# A nanobody against ribosomal protein uS8

The target was bacterial uS8, an RNA-binding protein of the small ribosomal subunit. The site lay mainly on its beta strands, with a helix and loops at the margins.

Target sequence: MSFNDPIADFLTRIRNAQNAQRKYVDIMLSKMKINIANILKEHGFIENFIQNEKNRKMRIFLKYTSKRKGIIRQLKRVSKPGRRIYKPVDSLPRVLGGIGIALLSTSKGVIDDREARKLKVGGEVICYIW

Starting nanobody: DVQLVESGGGLVQPGGSLRLSCAASGFTASTYAMGWFRQAPGKEREFIGAIEIGDGEIFYAISEKGRFTISRDNSKNTLYLQMNSLRPEDTAVYYCAKISTAEIPFTRYVDYWGQGTLVTVSS

The predicted pose of the binder on its target:
Amino acid sequence: MSFNDPIADFLTRIRNAQNAQRKYVDIMLSKMKINIANILKEHGFIENFIQNEKNRKMRIFLKYTSKRKGIIRQLKRVSKPGRRIYKPVDSLPRVLGGIGIALLSTSKGVIDDREARKLKVGGEVICYIW
Amino acid sequence: DVQLVESGGGLVQPGGSLRLSCAASGFTASTYAMGWFRQAPGKEREFIGAIEIGDGEIFYAISEKGRFTISRDNSKNTLYLQMNSLRPEDTAVYYCAKISTAEIPFTRYVDYWGQGTLVTVSS
Repeated sequence: MSFNDPIADFLTRIRNAQNAQRKYVDIMLSKMKINIANILKEHGFIENFIQNEKNRKMRIFLKYTSKRKGIIRQLKRVSKPGRRIYKPVDSLPRVLGGIGIALLSTSKGVIDDREARKLKVGGEVICYIW
Repeated sequence: DVQLVESGGGLVQPGGSLRLSCAASGFTASTYAMGWFRQAPGKEREFIGAIEIGDGEIFYAISEKGRFTISRDNSKNTLYLQMNSLRPEDTAVYYCAKISTAEIPFTRYVDYWGQGTLVTVSS
């Protein structure tokens, strides 16, 4: 468990819950985690999520195929405290040739690589998802 | 038998407030949630929020921005939905529901629905 990288912890908790075939996972709430979860939901990587602001908790409902395989194949933390990774828009990678996504923190907010190319902004690469 | 009886619906002007009640009886399981859903004309029922009975934790749909508050009177087994700053788009039939904790945001896993109470927000 990494106390000094809450986003890496967030991604690990999702991965572990999916590997354990859980219907949901409870994670400590933060604005960044909400932004990431919104993008995961938009791309169909998770079913939905809900929040308890008073107890600072979010509940993420995981998504599986009919054969009970997790929808998310990989969640890879890219930028870390002490090793931030920034990329201009022209250098943004295509995750699995465009099948996956890259999430960025930009001047326009937390967005995926498709939206970053549309808005012509670069930023800090948070993670890759496929 | 499980019974959920909603009350408190009606006509209210934009910007107004309304408090819905749901009296519940007949529950024997100690691990469940009670919650509120709504269904606007021509739309699917959507989750508003729920309270887990065992630990009292309250969860809301991410789209809720603090205008709606869920509370529960343990002594009367009554669930409330306080709605403030109402807008015309809040017009819907509001349903009380008993749900499994694991399926809170999904209508297909609601164990029991109330009959619903209509809320109309208009000038």

Both chains are numbered sequentially, so nanobody positions do not follow an antibody numbering scheme. Every structure and every effect on binding described here came from computation, not experiment.

In the starting model, the binder's CDR2 and neighboring framework lay along target Phe49 to Asn52 and reached target Lys57 and Arg59. CDR3 met target Lys23, Tyr24, Glu47, Ile50 and Phe61. Each design added one mutation to the reference, meaning the best design up to that point, and was compared with it.

## CDR2 against the target's strands

Mutating binder glutamate 57 to tyrosine was predicted to weaken binding greatly. The glutamate had formed a salt bridge with target Lys57, which a neutral aromatic side chain could not replace. The variant could not be placed reliably on the target, so the lost charge pairing was a likely explanation only.

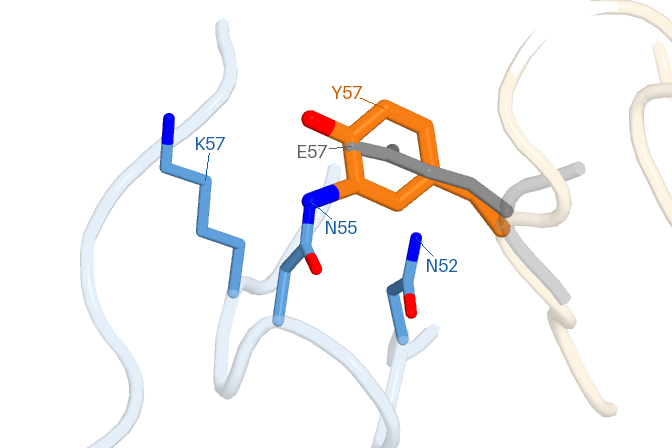
Binder glutamate 57 to tyrosine, with the old side chain in gray, the new one in orange, and target Asn52, Asn55 and Lys57 in blue. These views use one predicted model apiece and draw its polar contacts as dashes; the description keeps to bonds found in a majority of the models.

Predicted affinity also fell sharply when binder phenylalanine 59 was changed to serine. The ring had rested against target Ile50, Gln51, Asn52, Lys57 and Arg59. No dependable complex emerged for this design, but a small polar serine probably left much of that surface uncovered.

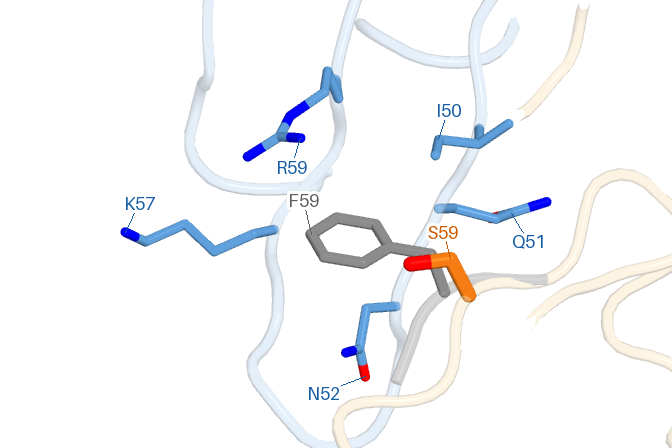
Binder phenylalanine 59 to serine, with target Ile50, Gln51, Asn52, Lys57 and Arg59.

## The Ile50 and Phe61 patch and its charged border

The design changing binder isoleucine 104 to glutamate underperformed by a wide margin in silico. This CDR3 isoleucine had made a nonpolar contact with target Ile50. The variant's binding mode was uncertain, though a carboxylate would be expected to pay heavily for shedding water beside a hydrocarbon side chain.

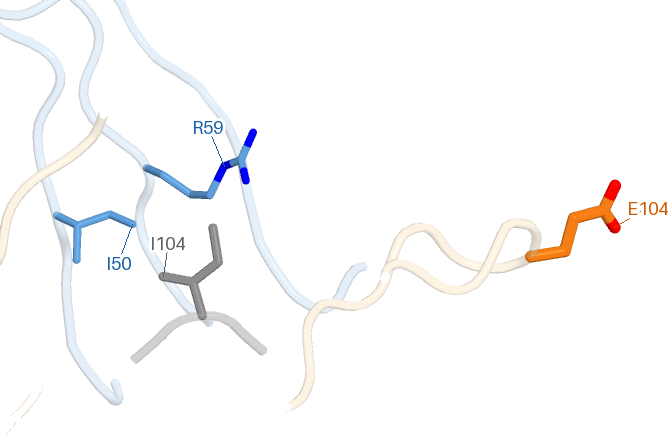
Binder isoleucine 104 to glutamate, overlaid on the reference pose beside target Ile50 and Arg59.

Changing binder glutamate 57 to histidine caused a large decrease in predicted affinity. The model gave no trustworthy arrangement of the two chains. Histidine, like tyrosine, can form hydrogen bonds but offers target Lys57 no negative charge, which suggested that the salt bridge itself mattered.

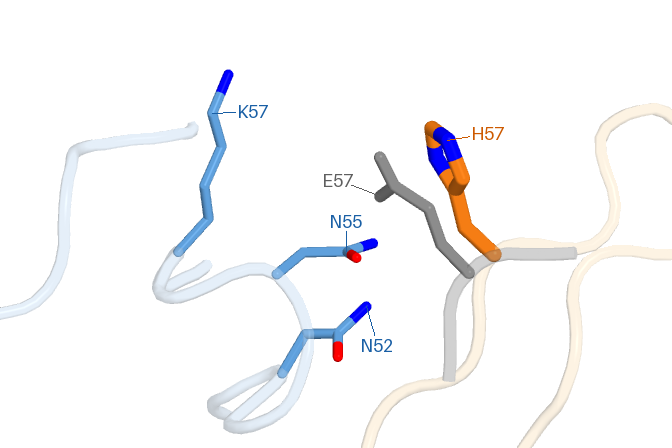
Binder glutamate 57 to histidine, near target Asn52, Asn55 and Lys57.

The mutation of binder phenylalanine 106 to histidine was predicted to weaken binding, though less severely than the preceding mutations. The phenylalanine had lain against target Glu47 and Phe61, whereas the histidine design had no well-defined placement. A smaller, more polar ring may have been a poorer partner for the target's aromatic side chain.

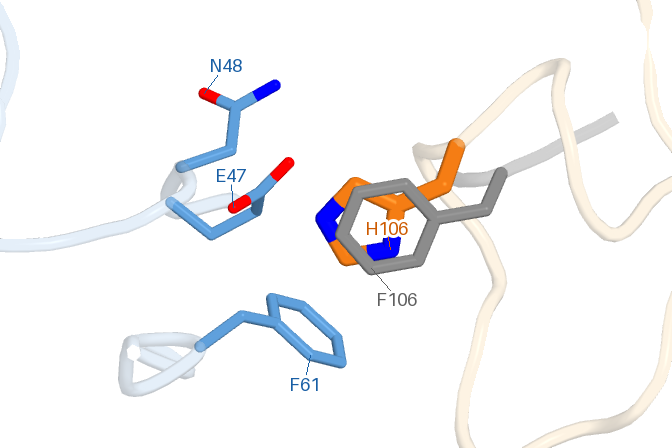
Binder phenylalanine 106 to histidine, with target Glu47, Asn48 and Phe61.

With binder isoleucine 104 changed to lysine, predicted affinity dropped steeply. No reliable model showed what became of the contact with target Ile50. Since both charges had now fared badly here, the loss of a nonpolar side chain was a better explanation than the sign of the charge. The starting nanobody remained the reference.

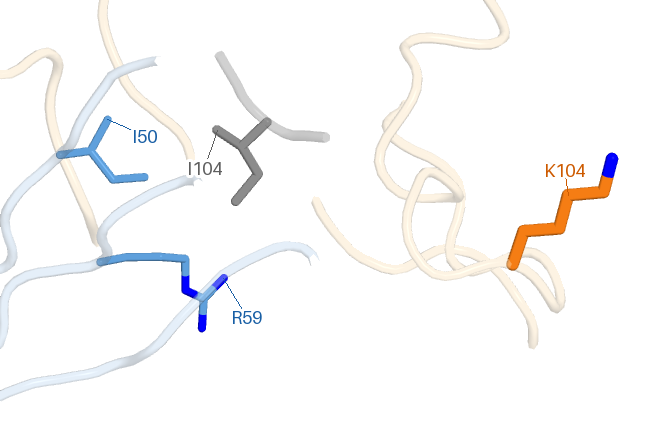
Binder isoleucine 104 to lysine, superimposed on the reference pose with target Ile50 and Arg59.

## Loop positions around the rim

Mutating binder aspartate 55 to serine was predicted to strengthen binding greatly. Neither residue at this CDR2 position made a lasting contact with the target, so direct interactions did not explain the gain. Removing a negative charge from a loop that also held binder Glu52 and Glu57 may have favored its bound shape. Ser55 was carried forward in the new reference.

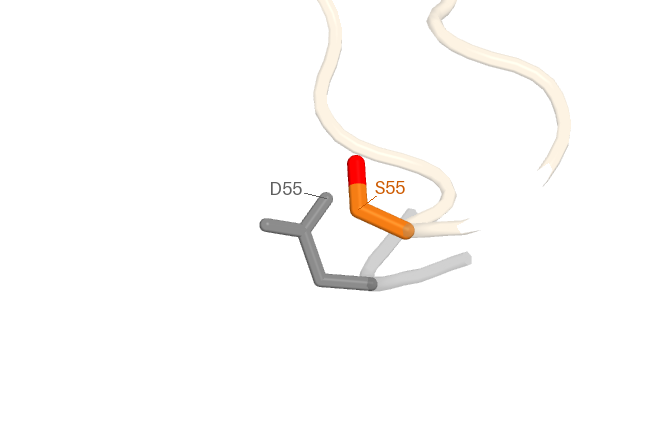
Binder aspartate 55 to serine, with no target residue near enough to be drawn.

The design changing binder alanine 102 to leucine fell far short of that reference in silico. The alanine, in CDR3, had only grazed target Tyr24 and Phe61, while the leucine packed against Tyr24. Fuller contact with the tyrosine thus brought no net benefit, perhaps because the loop needed a small residue here to sit properly.

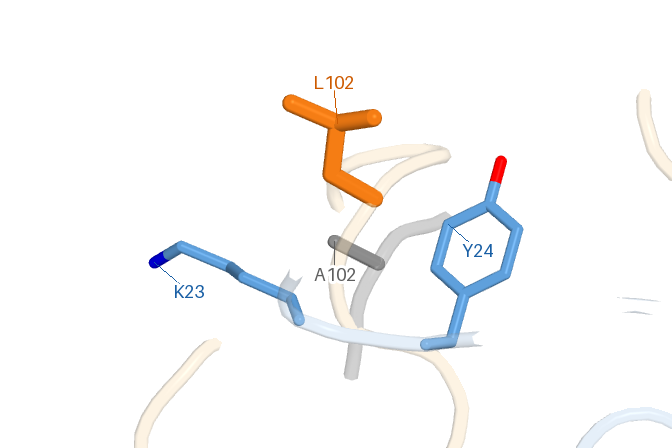
Binder alanine 102 to leucine, beside target Lys23 and Tyr24.

A large loss of predicted affinity followed the mutation of binder isoleucine 58 to threonine. Both residues made only glancing contact with target Gln51 and Asn52, leaving the result unexplained at the interface. The larger, nonpolar isoleucine might have supported the stretch of CDR2 that presented binder Glu57 and Phe59.

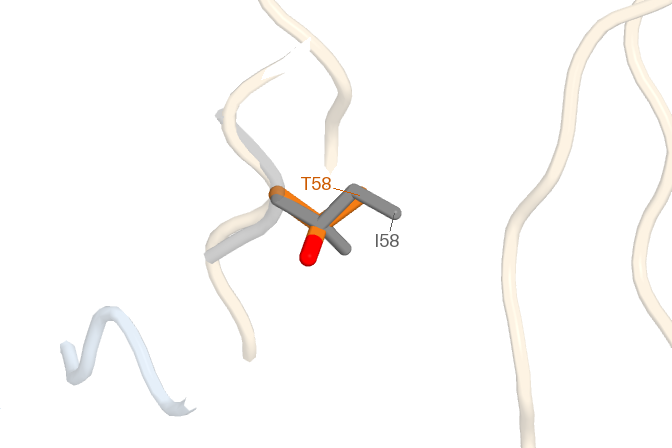
Binder isoleucine 58 to threonine, with no target residue within drawing range.

The design changing binder tyrosine 109 to glycine outperformed the reference in silico. This CDR3 position had no persistent target contact before or after, so the effect was presumably indirect. Glycine permits backbone angles that other residues disfavor, which could have helped the loop settle. The reference now carried both Ser55 and Gly109.

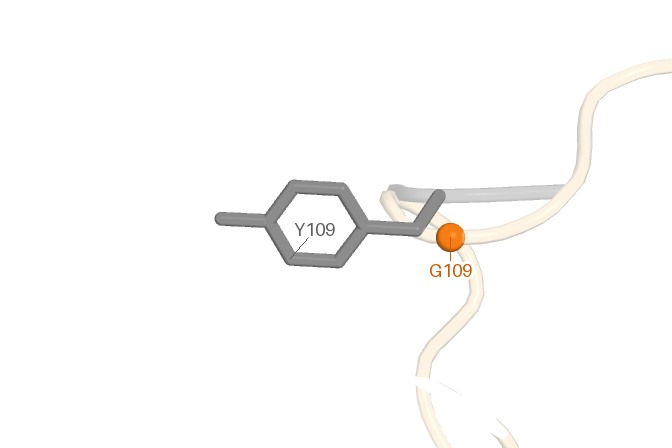
Binder tyrosine 109 to glycine, with no target residue close enough to appear.

## Packing across the sheet

Changing binder proline 105 to leucine decreased predicted affinity. The proline had sat against target Ile50 and Phe61, and the leucine kept those partners while also reaching target Asn48 and Phe49. Touching more of the target evidently did not suffice, possibly because proline's ring had held CDR3 in a suitable shape.

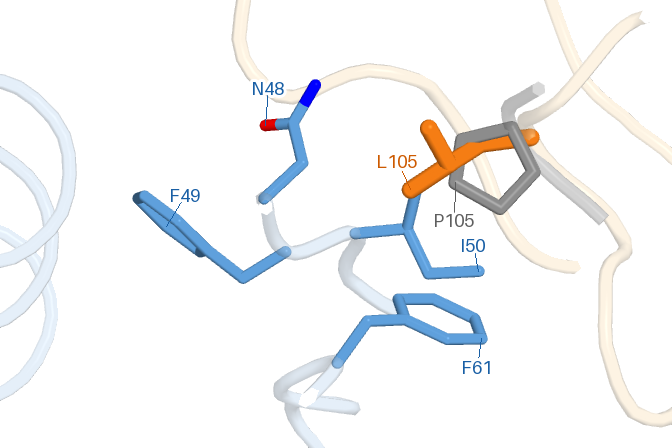
Binder proline 105 to leucine, with target Asn48, Phe49, Ile50 and Phe61.

The mutation of binder alanine 102 to isoleucine was predicted to weaken binding severely. Where alanine had brushed target Lys23, Tyr24 and Phe61, isoleucine packed against them and made a backbone hydrogen bond to Lys23. Binder Tyr32 also gained a hydrogen bond to target Arg59.

However, binder Ile104 shifted from target Ile50 to Glu47 and Phe61, and binder Pro105 lost its hold on target Ile50 and Phe61. Extra bulk at the rim appeared to have displaced CDR3 from more valuable central contacts. Together with the leucine result, this argued for keeping position 102 small.

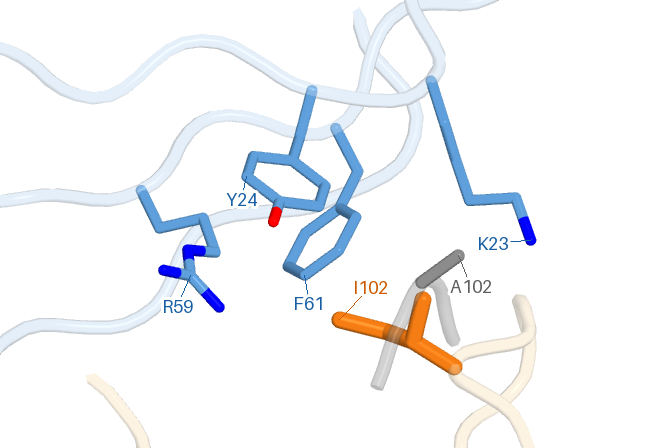
Binder alanine 102 to isoleucine, with target Lys23, Tyr24, Arg59 and Phe61.

Binder phenylalanine 59 to serine, now made alongside Ser55 and Gly109, again lowered predicted affinity sharply. The ring's broad packing shrank to light contact with target Ile50 and Gln51. The salt bridges from binder Glu52 to target Arg59 and from binder Glu57 to target Lys57 disappeared. Binder Ile62 lost target Ile50 and picked up Ile34, while binder Arg108 came near the similarly charged target Lys23. These scattered changes suggested that the ring helped position the whole nanobody.

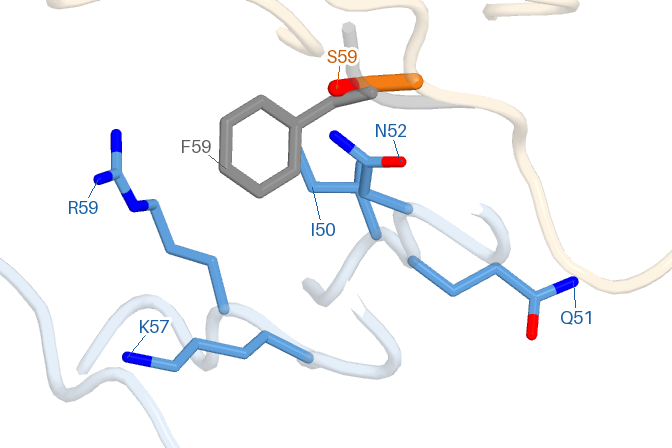
Binder phenylalanine 59 to serine, among target Ile50, Gln51, Asn52, Lys57 and Arg59.

The design changing binder proline 105 to phenylalanine underperformed heavily in silico. The new ring retained contact with target Ile50 and Phe61 and added Asn48, but binder Phe106 lost its own packing against that asparagine. As with leucine, a larger residue lacking proline's backbone restraint seemed to fit poorly, and here it may also have crowded its neighbor.

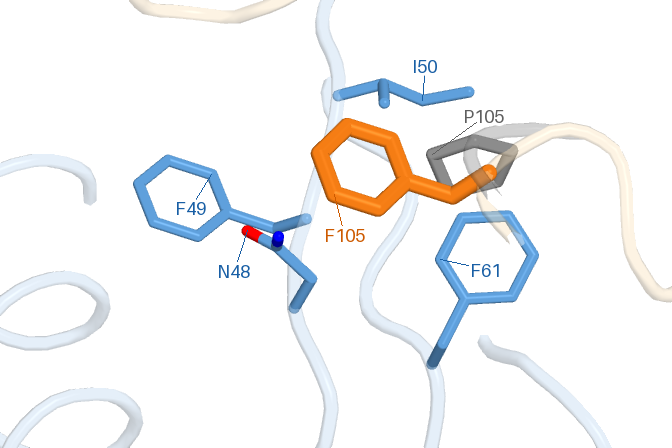
Binder proline 105 to phenylalanine, beside target Asn48, Phe49, Ile50 and Phe61.

## The loop bases and the CDR2 face

Mutating binder valine 110 to isoleucine was predicted to weaken binding. Neither side chain, near the end of CDR3, engaged the target consistently, so the contacts offered no explanation. The added carbon may have disturbed packing within the nanobody.

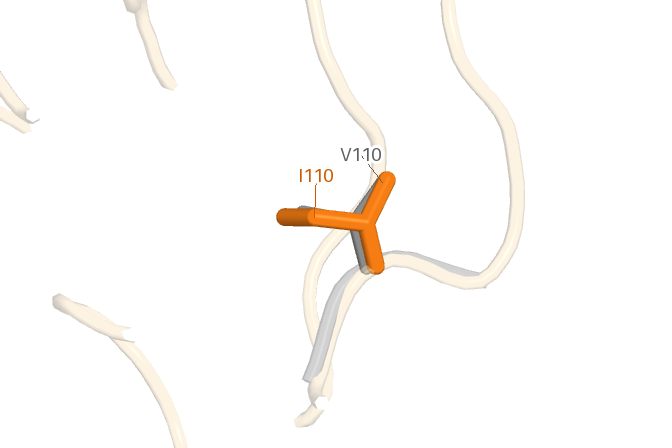
Binder valine 110 to isoleucine, with no target residue near enough to show.

Predicted affinity was essentially unchanged by binder alanine 33 to serine. This CDR1 position had no stable target contact in either form and apparently tolerated an added hydroxyl. The mutation was not carried forward.

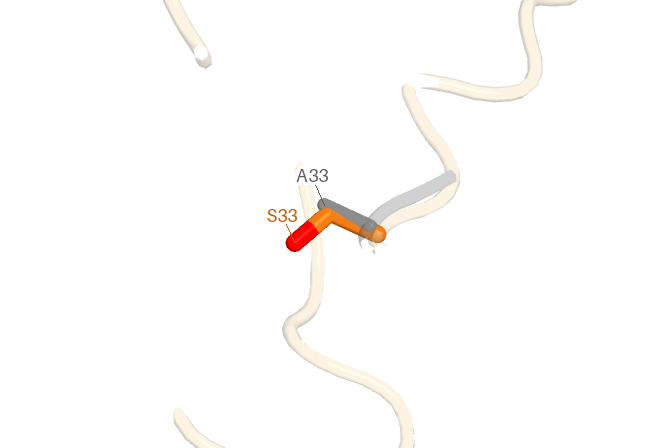
Binder alanine 33 to serine, with no target residue close enough to draw.

Changing binder phenylalanine 59 to leucine produced a large decrease in predicted affinity. Leucine still packed against target Ile50, Gln51 and Asn52, but no longer against Lys57 or Arg59. Binder Glu57 lost its salt bridge with target Lys57, and binder Arg108 approached the positive charge of target Lys23. Nonpolar character alone seemed insufficient: both leucine and serine lacked the broad, flat ring that may have steadied the target's long basic side chains.

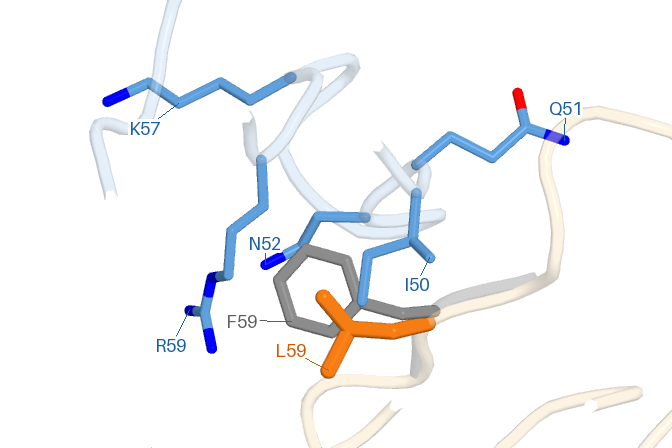
Binder phenylalanine 59 to leucine, with target Ile50, Gln51, Asn52, Lys57 and Arg59.

## The interface as a whole

The best design combined binder aspartate 55 to serine with tyrosine 109 to glycine. It far outperformed the starting nanobody in silico, and its interface was modelled with confidence.

Final nanobody: DVQLVESGGGLVQPGGSLRLSCAASGFTASTYAMGWFRQAPGKEREFIGAIEIGSGEIFYAISEKGRFTISRDNSKNTLYLQMNSLRPEDTAVYYCAKISTAEIPFTRGVDYWGQGTLVTVSS

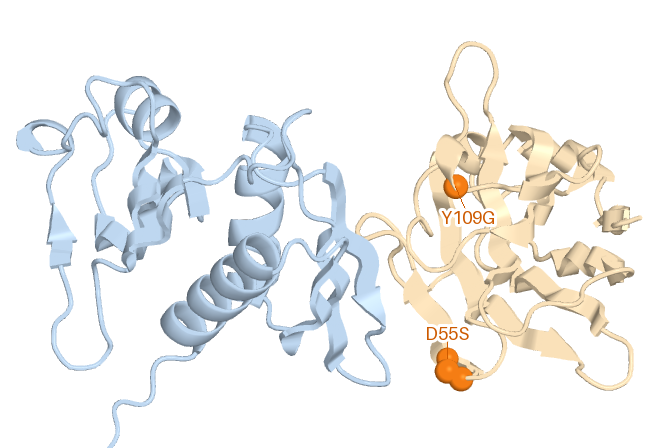
The final complex, with the target in pale blue, the binder in pale orange, and the mutated positions Ser55 and Gly109 as orange spheres.

The predictions favored a binder that covered target Ile50 and Phe61 with nonpolar side chains and met the surrounding charges with opposite ones. In CDR2, that meant aromatic Phe59, acidic Glu57 facing target Lys57, and isoleucine over threonine at 58. In CDR3, it meant small Ala102, nonpolar Ile104, rigid Pro105 and aromatic Phe106.

Other contacts in the final model were never tested by mutation. Binder Glu52 paired with target Arg59, and binder Arg108 with target Glu47. In the binder's framework, Phe47 and Ile62 helped cover target Ile50, while Tyr60 hydrogen-bonded to target Gln51, backbone to backbone.

The predictions disfavored charge at binder position 104, loss of the acid at 57, smaller or more polar residues at 59 and 106, and added bulk at 102, 105 or 110, even where it created new contacts. They favored keeping the contact residues intact, with small, uncharged Ser55 and Gly109 in the loops that presented them.